# Side-chain changes in an antibody Fv modelled against an IrrE-like domain

The site on this IrrE N-terminal-like domain-containing protein mixes tyrosine rings and aliphatic side chains with exposed carboxylates and a lysine. A binder has to cover the nonpolar surface without stranding the charges beside it. All structures and binding effects described here were computed, and none was measured.

Target sequence: MACSEKIFNLIKSVYNKVGSLDPIEIAKAYKYNIIYRPIGPTTLGTRIQSCRKTTIILDNNLQEAEQILVPLHEIKHCLMDKGVGTPFLRRYSTFVPISKREAEANEFAMNCLACLYSYDLENLTKYQICDYFNLDYYWSNFI

Starting Fv: VH: EVQLVESGGGLIQPGGSLRLSCAASGLSFFKPPMSWVRQAPGKGLEWVSVLGASDTTYYAGSVKGRFTISRDNSKNTLYLQMNSLRAEDTAVYYCARDGFFGLFDVWGQGTTVTVSS VL: DIQMTQSPSSLSASVGDRVTITCRASQSISNDLNWYQQKPGKAPKLLIYAASYLLSGVPSRFSGSGSGTDFTLTISSLQPEDFATYYCQQSLSGRQLTFGPGTKVDIK

A model of the two together, with the target as the first chain:
Amino acid sequence: MACSEKIFNLIKSVYNKVGSLDPIEIAKAYKYNIIYRPIGPTTLGTRIQSCRKTTIILDNNLQEAEQILVPLHEIKHCLMDKGVGTPFLRRYSTFVPISKREAEANEFAMNCLACLYSYDLENLTKYQICDYFNLDYYWSNFI
Amino acid sequence: EVQLVESGGGLIQPGGSLRLSCAASGLSFFKPPMSWVRQAPGKGLEWVSVLGASDTTYYAGSVKGRFTISRDNSKNTLYLQMNSLRAEDTAVYYCARDGFFGLFDVWGQGTTVTVSS
Amino acid sequence: DIQMTQSPSSLSASVGDRVTITCRASQSISNDLNWYQQKPGKAPKLLIYAASYLLSGVPSRFSGSGSGTDFTLTISSLQPEDFATYYCQQSLSGRQLTFGPGTKVDIK
Repeated sequence: MACSEKIFNLIKSVYNKVGSLDPIEIAKAYKYNIIYRPIGPTTLGTRIQSCRKTTIILDNNLQEAEQILVPLHEIKHCLMDKGVGTPFLRRYSTFVPISKREAEANEFAMNCLACLYSYDLENLTKYQICDYFNLDYYWSNFI
Repeated sequence: EVQLVESGGGLIQPGGSLRLSCAASGLSFFKPPMSWVRQAPGKGLEWVSVLGASDTTYYAGSVKGRFTISRDNSKNTLYLQMNSLRAEDTAVYYCARDGFFGLFDVWGQGTTVTVSS
Repeated sequence: DIQMTQSPSSLSASVGDRVTITCRASQSISNDLNWYQQKPGKAPKLLIYAASYLLSGVPSRFSGSGSGTDFTLTISSLQPEDFATYYCQQSLSGRQLTFGPGTKVDIK
């Protein structure tokens, strides 16, 4: 696993509590609500915390791998970035640097995705993994 | 809660064929990697085969070429097609969910296969 | 292929005893070692993964240690429900997910 010790420990903590890295099972275990709204095409997901409830909002038209990555990205923020405003997750990276917290959320999400598909990804390079999921090579920076 | 139930075991003659099924309940959108693990009477556990989250398969050397693992995601059912059965294939066969690359965190109750003349 | 061995093959112990079970791999498997408990007539149950990580719901009297080739499962104070067979399992590669031969823990 090519992630930071911080993110690796978070992944193991989540697995130990939930018994899965599937974002739907994680959200269920932590009582996060998931709803779908037409927020795209460039905005993929976000979260809000209101009345002691955490709601993850996902775009209606997420690609297959994004249906796993985007909620995991937001789940990392729900777990580690409580009370901190974070930008909406957007489909494309820009030349503008992303924050450490956003990089960590991407790292968490991409490494969870890699774990979920580990047998299918064995012996693939990070670029081949992005091709496998039909993801921009931007995501290779987080595995 | 994820639950697994195996079926399809029975008595079969050497050289015969049998298909085991494992019905899964409680799965969400993601369909996890699944394995078959067997246990001969009075013996230890032996991993048989794994099917990845998509289409990758691996087999133990003792069954490669004779057994085929597959699944039907519309029915949430894992299969093990066993051909050219031998006496040493006699065992209780468990299906297991793989939660974290080789971690069998949910198991079925097992189904018994007996291969004898 | 990676060979897994366990020692002892069986042991007898009393409630309250400290029990230690060892597992050896024929080559380094880093910390990719898991421990399972199996009671007669039942499916195995995962206890410990990555050599030392205890699953939620598993009693704290269970602990795991080791890396490379030598691993240990310890039960600090044996309870009546702990009489079972314990298996180690290496998970270094999906091409081979080898179990050890098992260690039977019986009541004395």

Numbering is sequential along each chain. Binder residues are marked VH or VL, and unmarked residues belong to the target. Each variant was compared with the working design, the best found up to that point.

## VH S28Y and D105I

With VH S28Y and D105I, the Fv was far less likely to bind, by the model. VH Ser28 had hydrogen-bonded to Asp22, and VH Asp105 to Tyr15. Isoleucine cannot replace such a bond, but the variant could not be placed reliably, so its contacts were unknown.

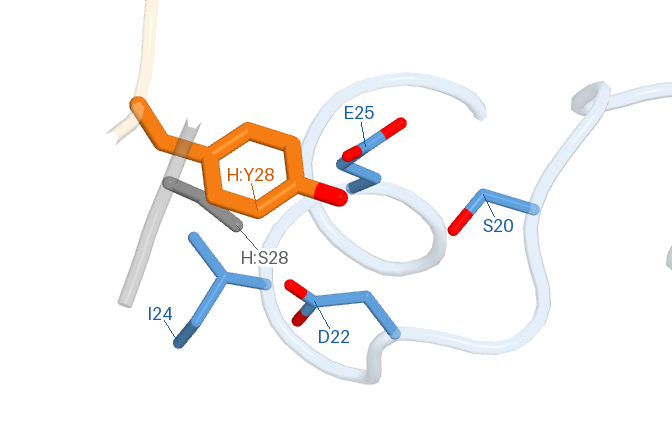
VH S28Y, overlaid on the earlier pose near Asp22, Ile24 and Glu25, with the old side chain gray, the new one orange and target residues blue. Each close-up shows one of several predicted models, with close polar atoms joined by dashes; the text follows the consensus of the predictions, so the two can differ.

## VH Y58W and D98G

VH Y58W with D98G was computed to be strongly unfavorable. VH Tyr58 and VH Asp98 had both rested against Tyr119, the aspartate also hydrogen-bonding to it. Their replacements only grazed that ring, and VH Thr56 lost hold of Asp120, suggesting that this region had loosened.

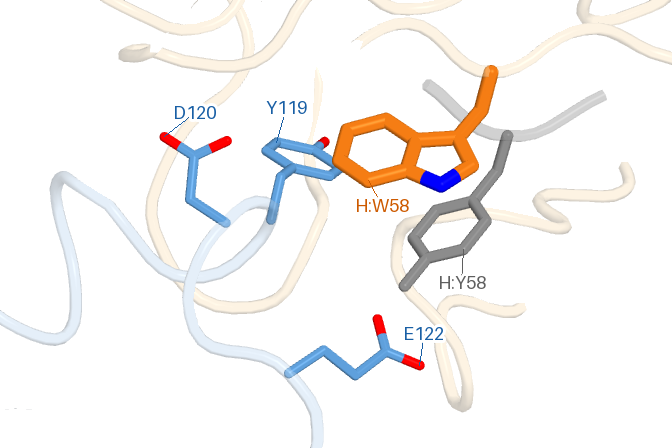
VH Y58W beside Tyr119, Asp120 and Glu122.

## VH D55Y and L103Y

The variant carrying VH D55Y and L103Y was predicted to bind worse. VH Tyr55 kept the backbone hydrogen bond to Asp120 and reached Tyr132, while VH Tyr103 met Tyr15 as the leucine had. These contacts did not explain the decline.

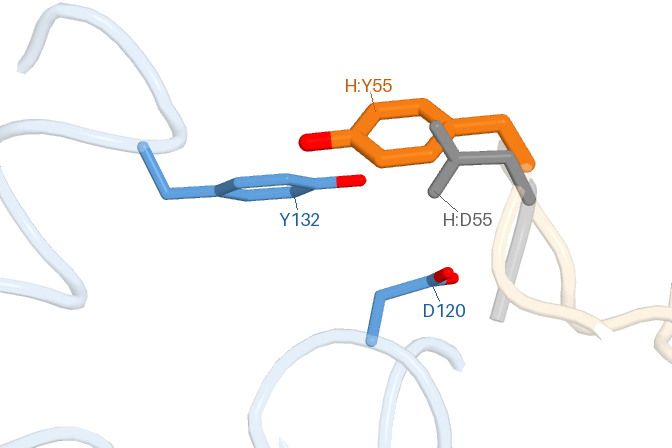
VH D55Y with Asp120 and Tyr132.

## VH G52K and VL L97M

Pairing VH G52K with VL L97M made binding much less likely, by the model. VH Gly52 had sat at the edge of Tyr119 and Asp120, and VL Leu97 against Tyr119. No dependable pose emerged; a lysine may not fit where the glycine sat.

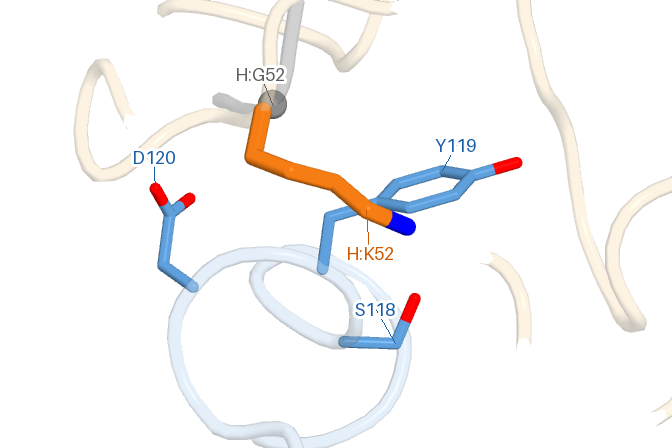
VH G52K, overlaid on the earlier pose near Ser118, Tyr119 and Asp120.

## VH T56S and VL Y53T

VH T56S and VL Y53T were computed to be roughly neutral and were not kept. VH Ser56 preserved the hydrogen bonds to Asp120 but no longer touched Tyr119, and VL Thr53 only brushed Lys12, where the tyrosine had lain. A new bond from VH Tyr58 to the Tyr119 backbone may have compensated.

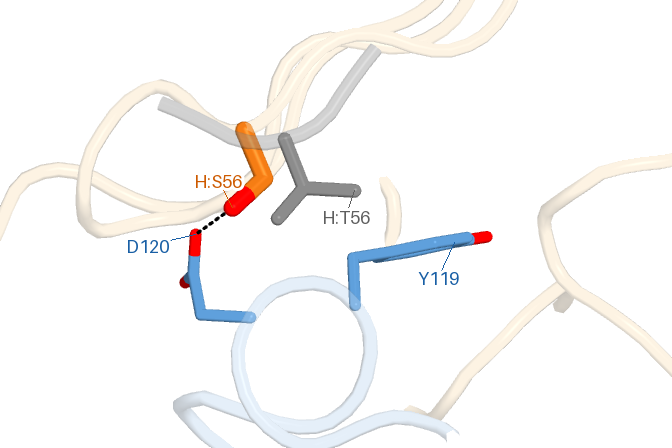
VH T56S next to Tyr119 and Asp120.

## VH T56Y and VL Y53F

Predicted binding was worse with VH T56Y and VL Y53F. VL Phe53 still lay against Lys12, but VH Tyr56 lacked the threonine's side-chain hydrogen bond to Asp120, and VH Tyr58 left Tyr119. A short hydroxyl side chain probably suited that carboxylate better than a long phenol.

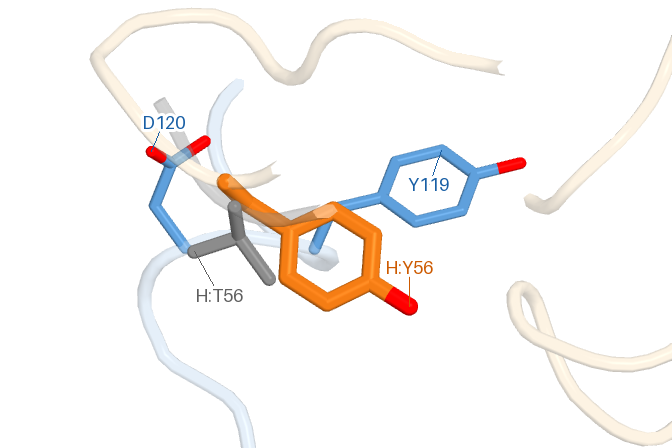
VH T56Y next to Tyr119 and Asp120.

## VH F30G and A53Q

VH F30G plus A53Q was predicted to bind far worse. The VH Phe30 ring had covered Asp22, Leu116 and Tyr117, whereas glycine made no lasting contact. VH Gln53 retained the alanine's contacts with Tyr117 and Asp120, so the missing ring was the likelier cause.

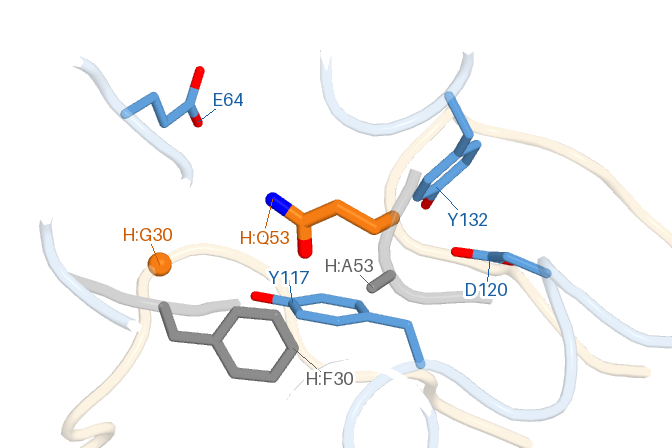
VH A53Q and F30G near Tyr117, Asp120 and Tyr132, with the old binder overlaid on the new pose.

## VH S54A and VL N31D

VH S54A with VL N31D was computed to be favorable and became the working design. VH residue 54 gave up a hydrogen bond to Tyr132, kept its backbone bond to Asp120, and settled against Tyr117 and Asp120. VL Asp31 came within slight reach of Lys12. Closer nonpolar fit or charge attraction could have helped, although VH Arg97 lost its salt bridge to Glu25.

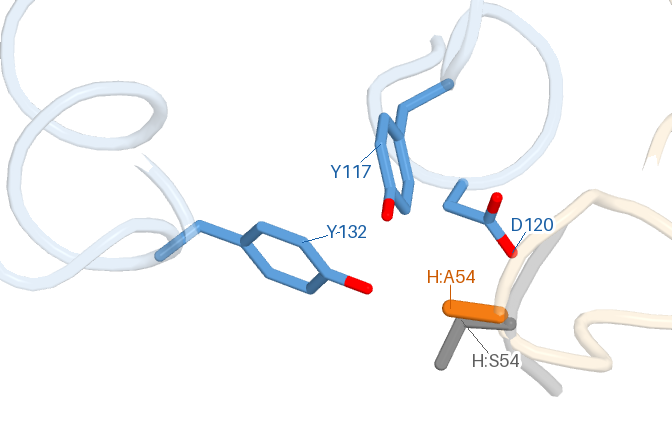
VH S54A among Tyr117, Asp120 and Tyr132.

## VH Y58E and F101N

The model rated the Fv less likely to bind after VH Y58E and F101N. VH Glu58 lost the tyrosine's ring contact and hydrogen bond with Tyr119, and may have been repelled by nearby carboxylates. VH Asn101 touched Cys115 instead of Ser118 and Tyr119. Both aromatic contacts with Tyr119 were thus gone.

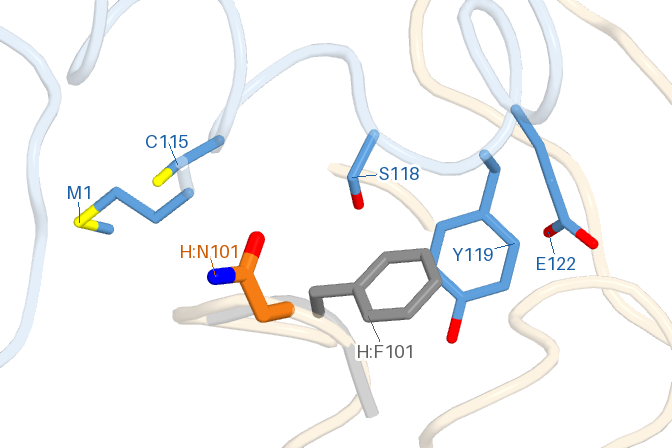
VH F101N with Cys115, Ser118 and Tyr119.

## VH G99L and VL Y49H

Combining VH G99L and VL Y49H was computed to be highly unfavorable. VL Tyr49, a framework residue, had spanned Lys12, Tyr15 and Asn16, hydrogen-bonding to Asn16 and the Lys12 backbone. The shorter histidine reached only Tyr15. VH Leu99 added contact with Tyr15, but may also have restricted its loop.

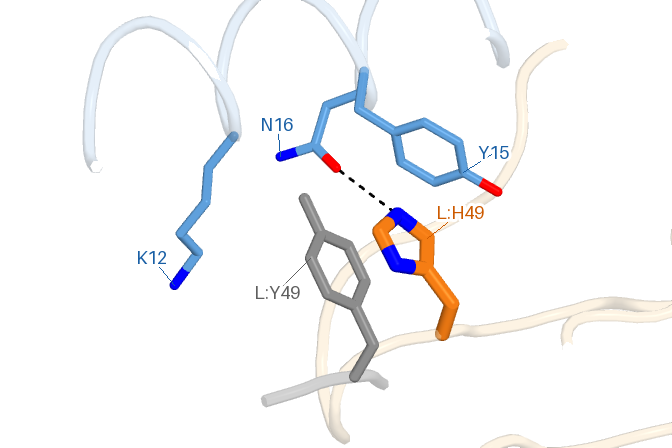
VL Y49H facing Lys12, Tyr15 and Asn16.

## VH S28P and F30Y

VH S28P and F30Y gave a variant predicted to bind worse. VH Pro28 stayed against Glu25 but had no hydroxyl to offer Asp22. VH Tyr30 hydrogen-bonded to the Leu116 backbone while losing Ile68 and Tyr117, possibly a poor trade for nonpolar contact.

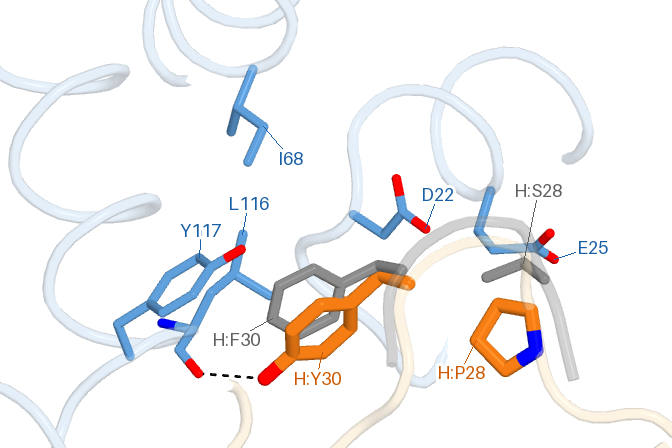
VH F30Y and S28P near Asp22, Glu25, Ile68, Leu116 and Tyr117.

## VH S28M and D98N, VL L54K and R95K

Together, VH S28M and D98N and VL L54K and R95K were far less likely to yield binding, by the model. VH Met28 lost the hydrogen bond to Asp22, and VH Asn98 the one to Tyr119. Both VL positions remained peripheral, so the lost bonds seemed the more plausible cause.

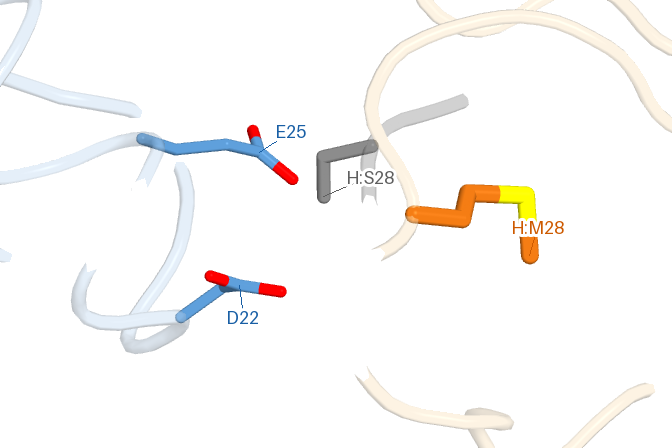
VH S28M with Asp22 and Glu25.

## VH F29W and VL S93N

Predicted binding stayed about level with VH F29W and VL S93N, which were not adopted. VH Trp29 engaged Ile24 and Ile68, where the phenylalanine had been marginal, but VL Asn93 lost the serine's hydrogen bond to Glu122. Gain and loss may have cancelled.

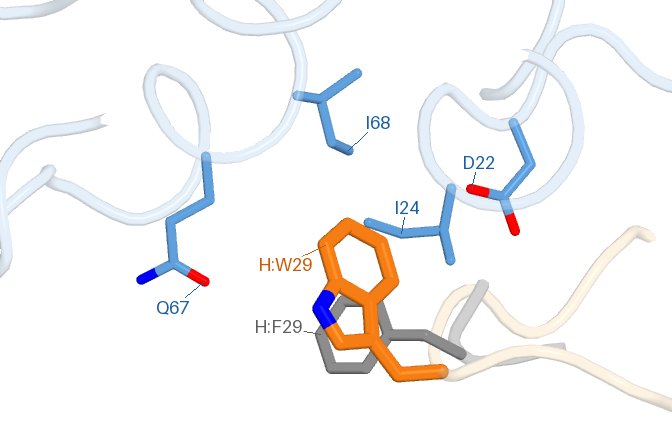
VH F29W near Asp22, Ile24, Gln67 and Ile68.

## VH L103N and VL Y53T

The variant with VH L103N and VL Y53T was predicted to bind better and replaced the working design. VH Asn103 exchanged nonpolar contact with Tyr15 for a hydrogen bond. VL Thr53 kept the bond to Lys12 but lost one to Asn9. Nearby, VH Phe100 gained Leu116 while leaving Ile11 and Tyr15, and VH Phe101 reached Phe8. Since VL Y53T had earlier belonged to a neutral pair, the asparagine may have mattered more, though the backgrounds differed.

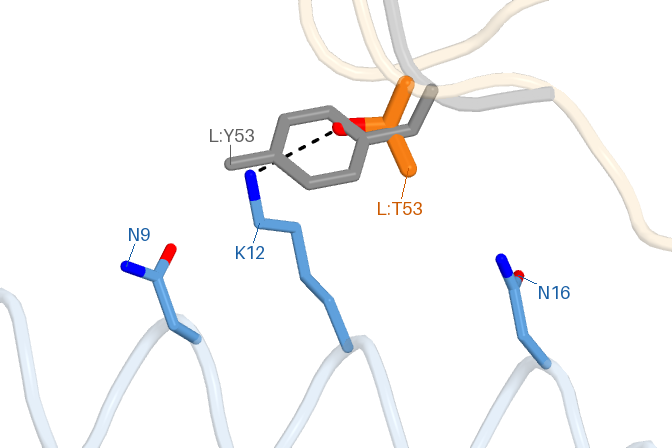
VL Y53T with Asn9, Lys12 and Asn16.

## VH T56S and F101Y

VH T56S with F101Y was computed to be unfavorable. VH Ser56 reproduced the threonine's contacts with Asp120. VH Phe101 had by now nestled among Phe8, Ile11, Lys12 and Tyr15, but the tyrosine retained only Phe8, suggesting that its hydroxyl fitted poorly in this largely nonpolar patch.

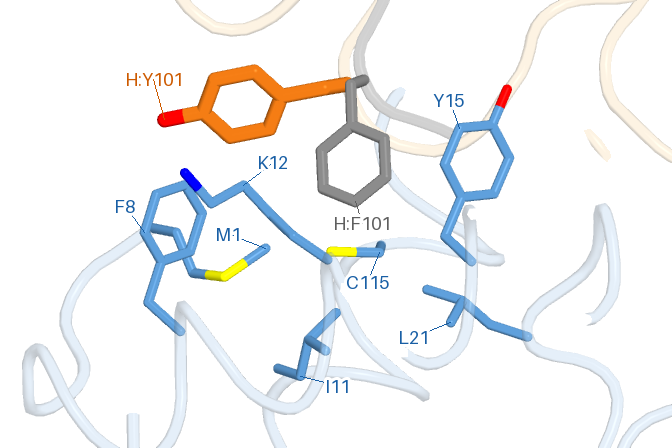
VH F101Y among Phe8, Ile11, Lys12 and Tyr15.

## VH A53L and G99P, VL Y49Q and T53F

Much worse binding was predicted for VH A53L and G99P with VL Y49Q and T53F. VH Leu53 added contact with Leu116, and VH Pro99 with Tyr15. However, VL Gln49 lost nearly all of the tyrosine's hold on Lys12, Tyr15 and Asn16, and VL Phe53 could not hydrogen-bond to Lys12. The added nonpolar contact apparently did not repay these losses.

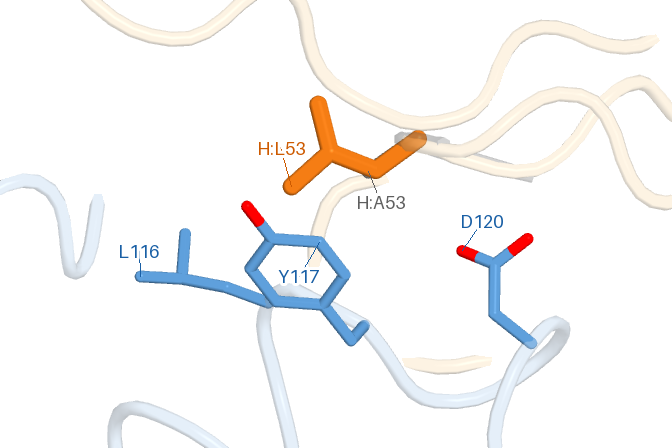
VH A53L beside Leu116, Tyr117 and Asp120.

## VH F29S, P33A, T56S and G102R

With VH F29S, P33A, T56S and G102R, the Fv was more likely to bind, by the model, and all were kept. VH Gly102 had only skirted Tyr119; the arginine lay against it, hydrogen-bonded to the side chain and backbone of Ser118, and formed a salt bridge with Glu122. VH Ser29 traded contact with Ile24 for a hydrogen bond to Asp22. VH Ala33 and VH Ser56 maintained the contacts with Tyr119 and Asp120, respectively. The new polar bonds plausibly helped, but no change was isolated.

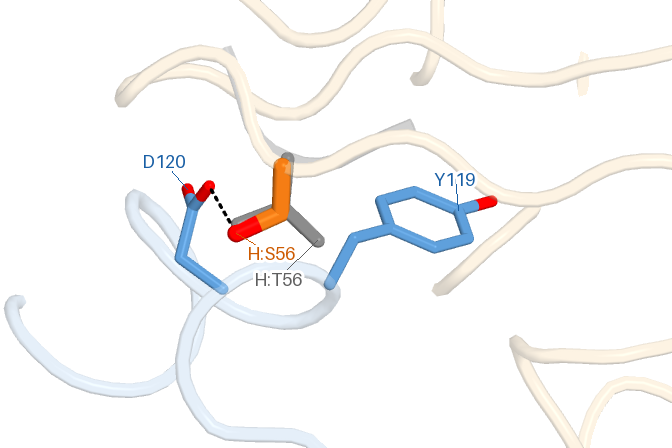
VH T56S with Tyr119 and Asp120.

## The resulting design

This last variant was the best overall, with a confidently modelled interface, and was predicted to bind far better than the starting Fv. It carried VH F29S, P33A, S54A, T56S, G102R and L103N, and VL N31D and Y53T.

Final Fv: VH: EVQLVESGGGLIQPGGSLRLSCAASGLSSFKPAMSWVRQAPGKGLEWVSVLGAADSTYYAGSVKGRFTISRDNSKNTLYLQMNSLRAEDTAVYYCARDGFFRNFDVWGQGTTVTVSS VL: DIQMTQSPSSLSASVGDRVTITCRASQSISDDLNWYQQKPGKAPKLLIYAASTLLSGVPSRFSGSGSGTDFTLTISSLQPEDFATYYCQQSLSGRQLTFGPGTKVDIK

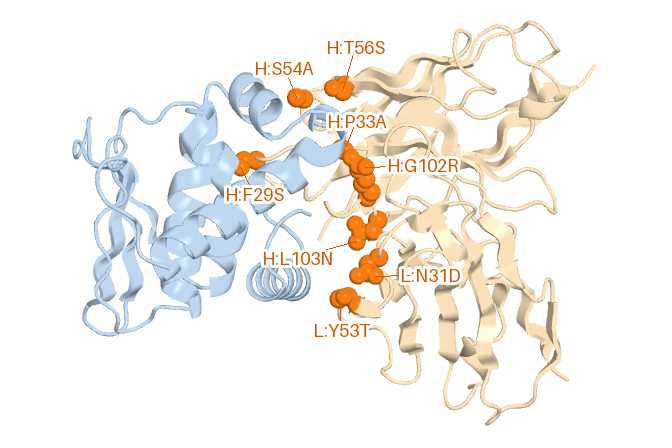
The final complex, with the target pale blue, the binder pale orange and side chains differing from the start as orange spheres.

## What the predictions favor at this site

Because changes always came in groups, single-position preferences remained inferences. The predictions favored phenylalanine at VH 30, against Leu116 and Tyr117, and at VH 101, against Phe8, Ile11 and Tyr15. VH Phe100, never varied, covered Leu21 and Cys115. Tyrosine suited VH 58 and VL 49, where ring contact and hydrogen bonding combined, at Tyr119 and along Lys12 to Asn16, respectively.

Around these rings, the favored designs matched polar groups closely: serine at VH 28 or 29 near Asp22, serine or threonine at VH 56 for Asp120, arginine at VH 102 for Ser118 and Glu122, and threonine at VL 53 for Lys12. They kept aspartate at VH 98 and VH 105, beside Tyr119 and Tyr15, with asparagine at VH 103 and alanine at VH 53 and 54.

The predictions argued against removing the rings at VH 30, 58 and 101 or VL 49, adding hydroxyls to VH Phe30 or VH Phe101, and placing bulky residues at VH 28, 52, 56 or 99.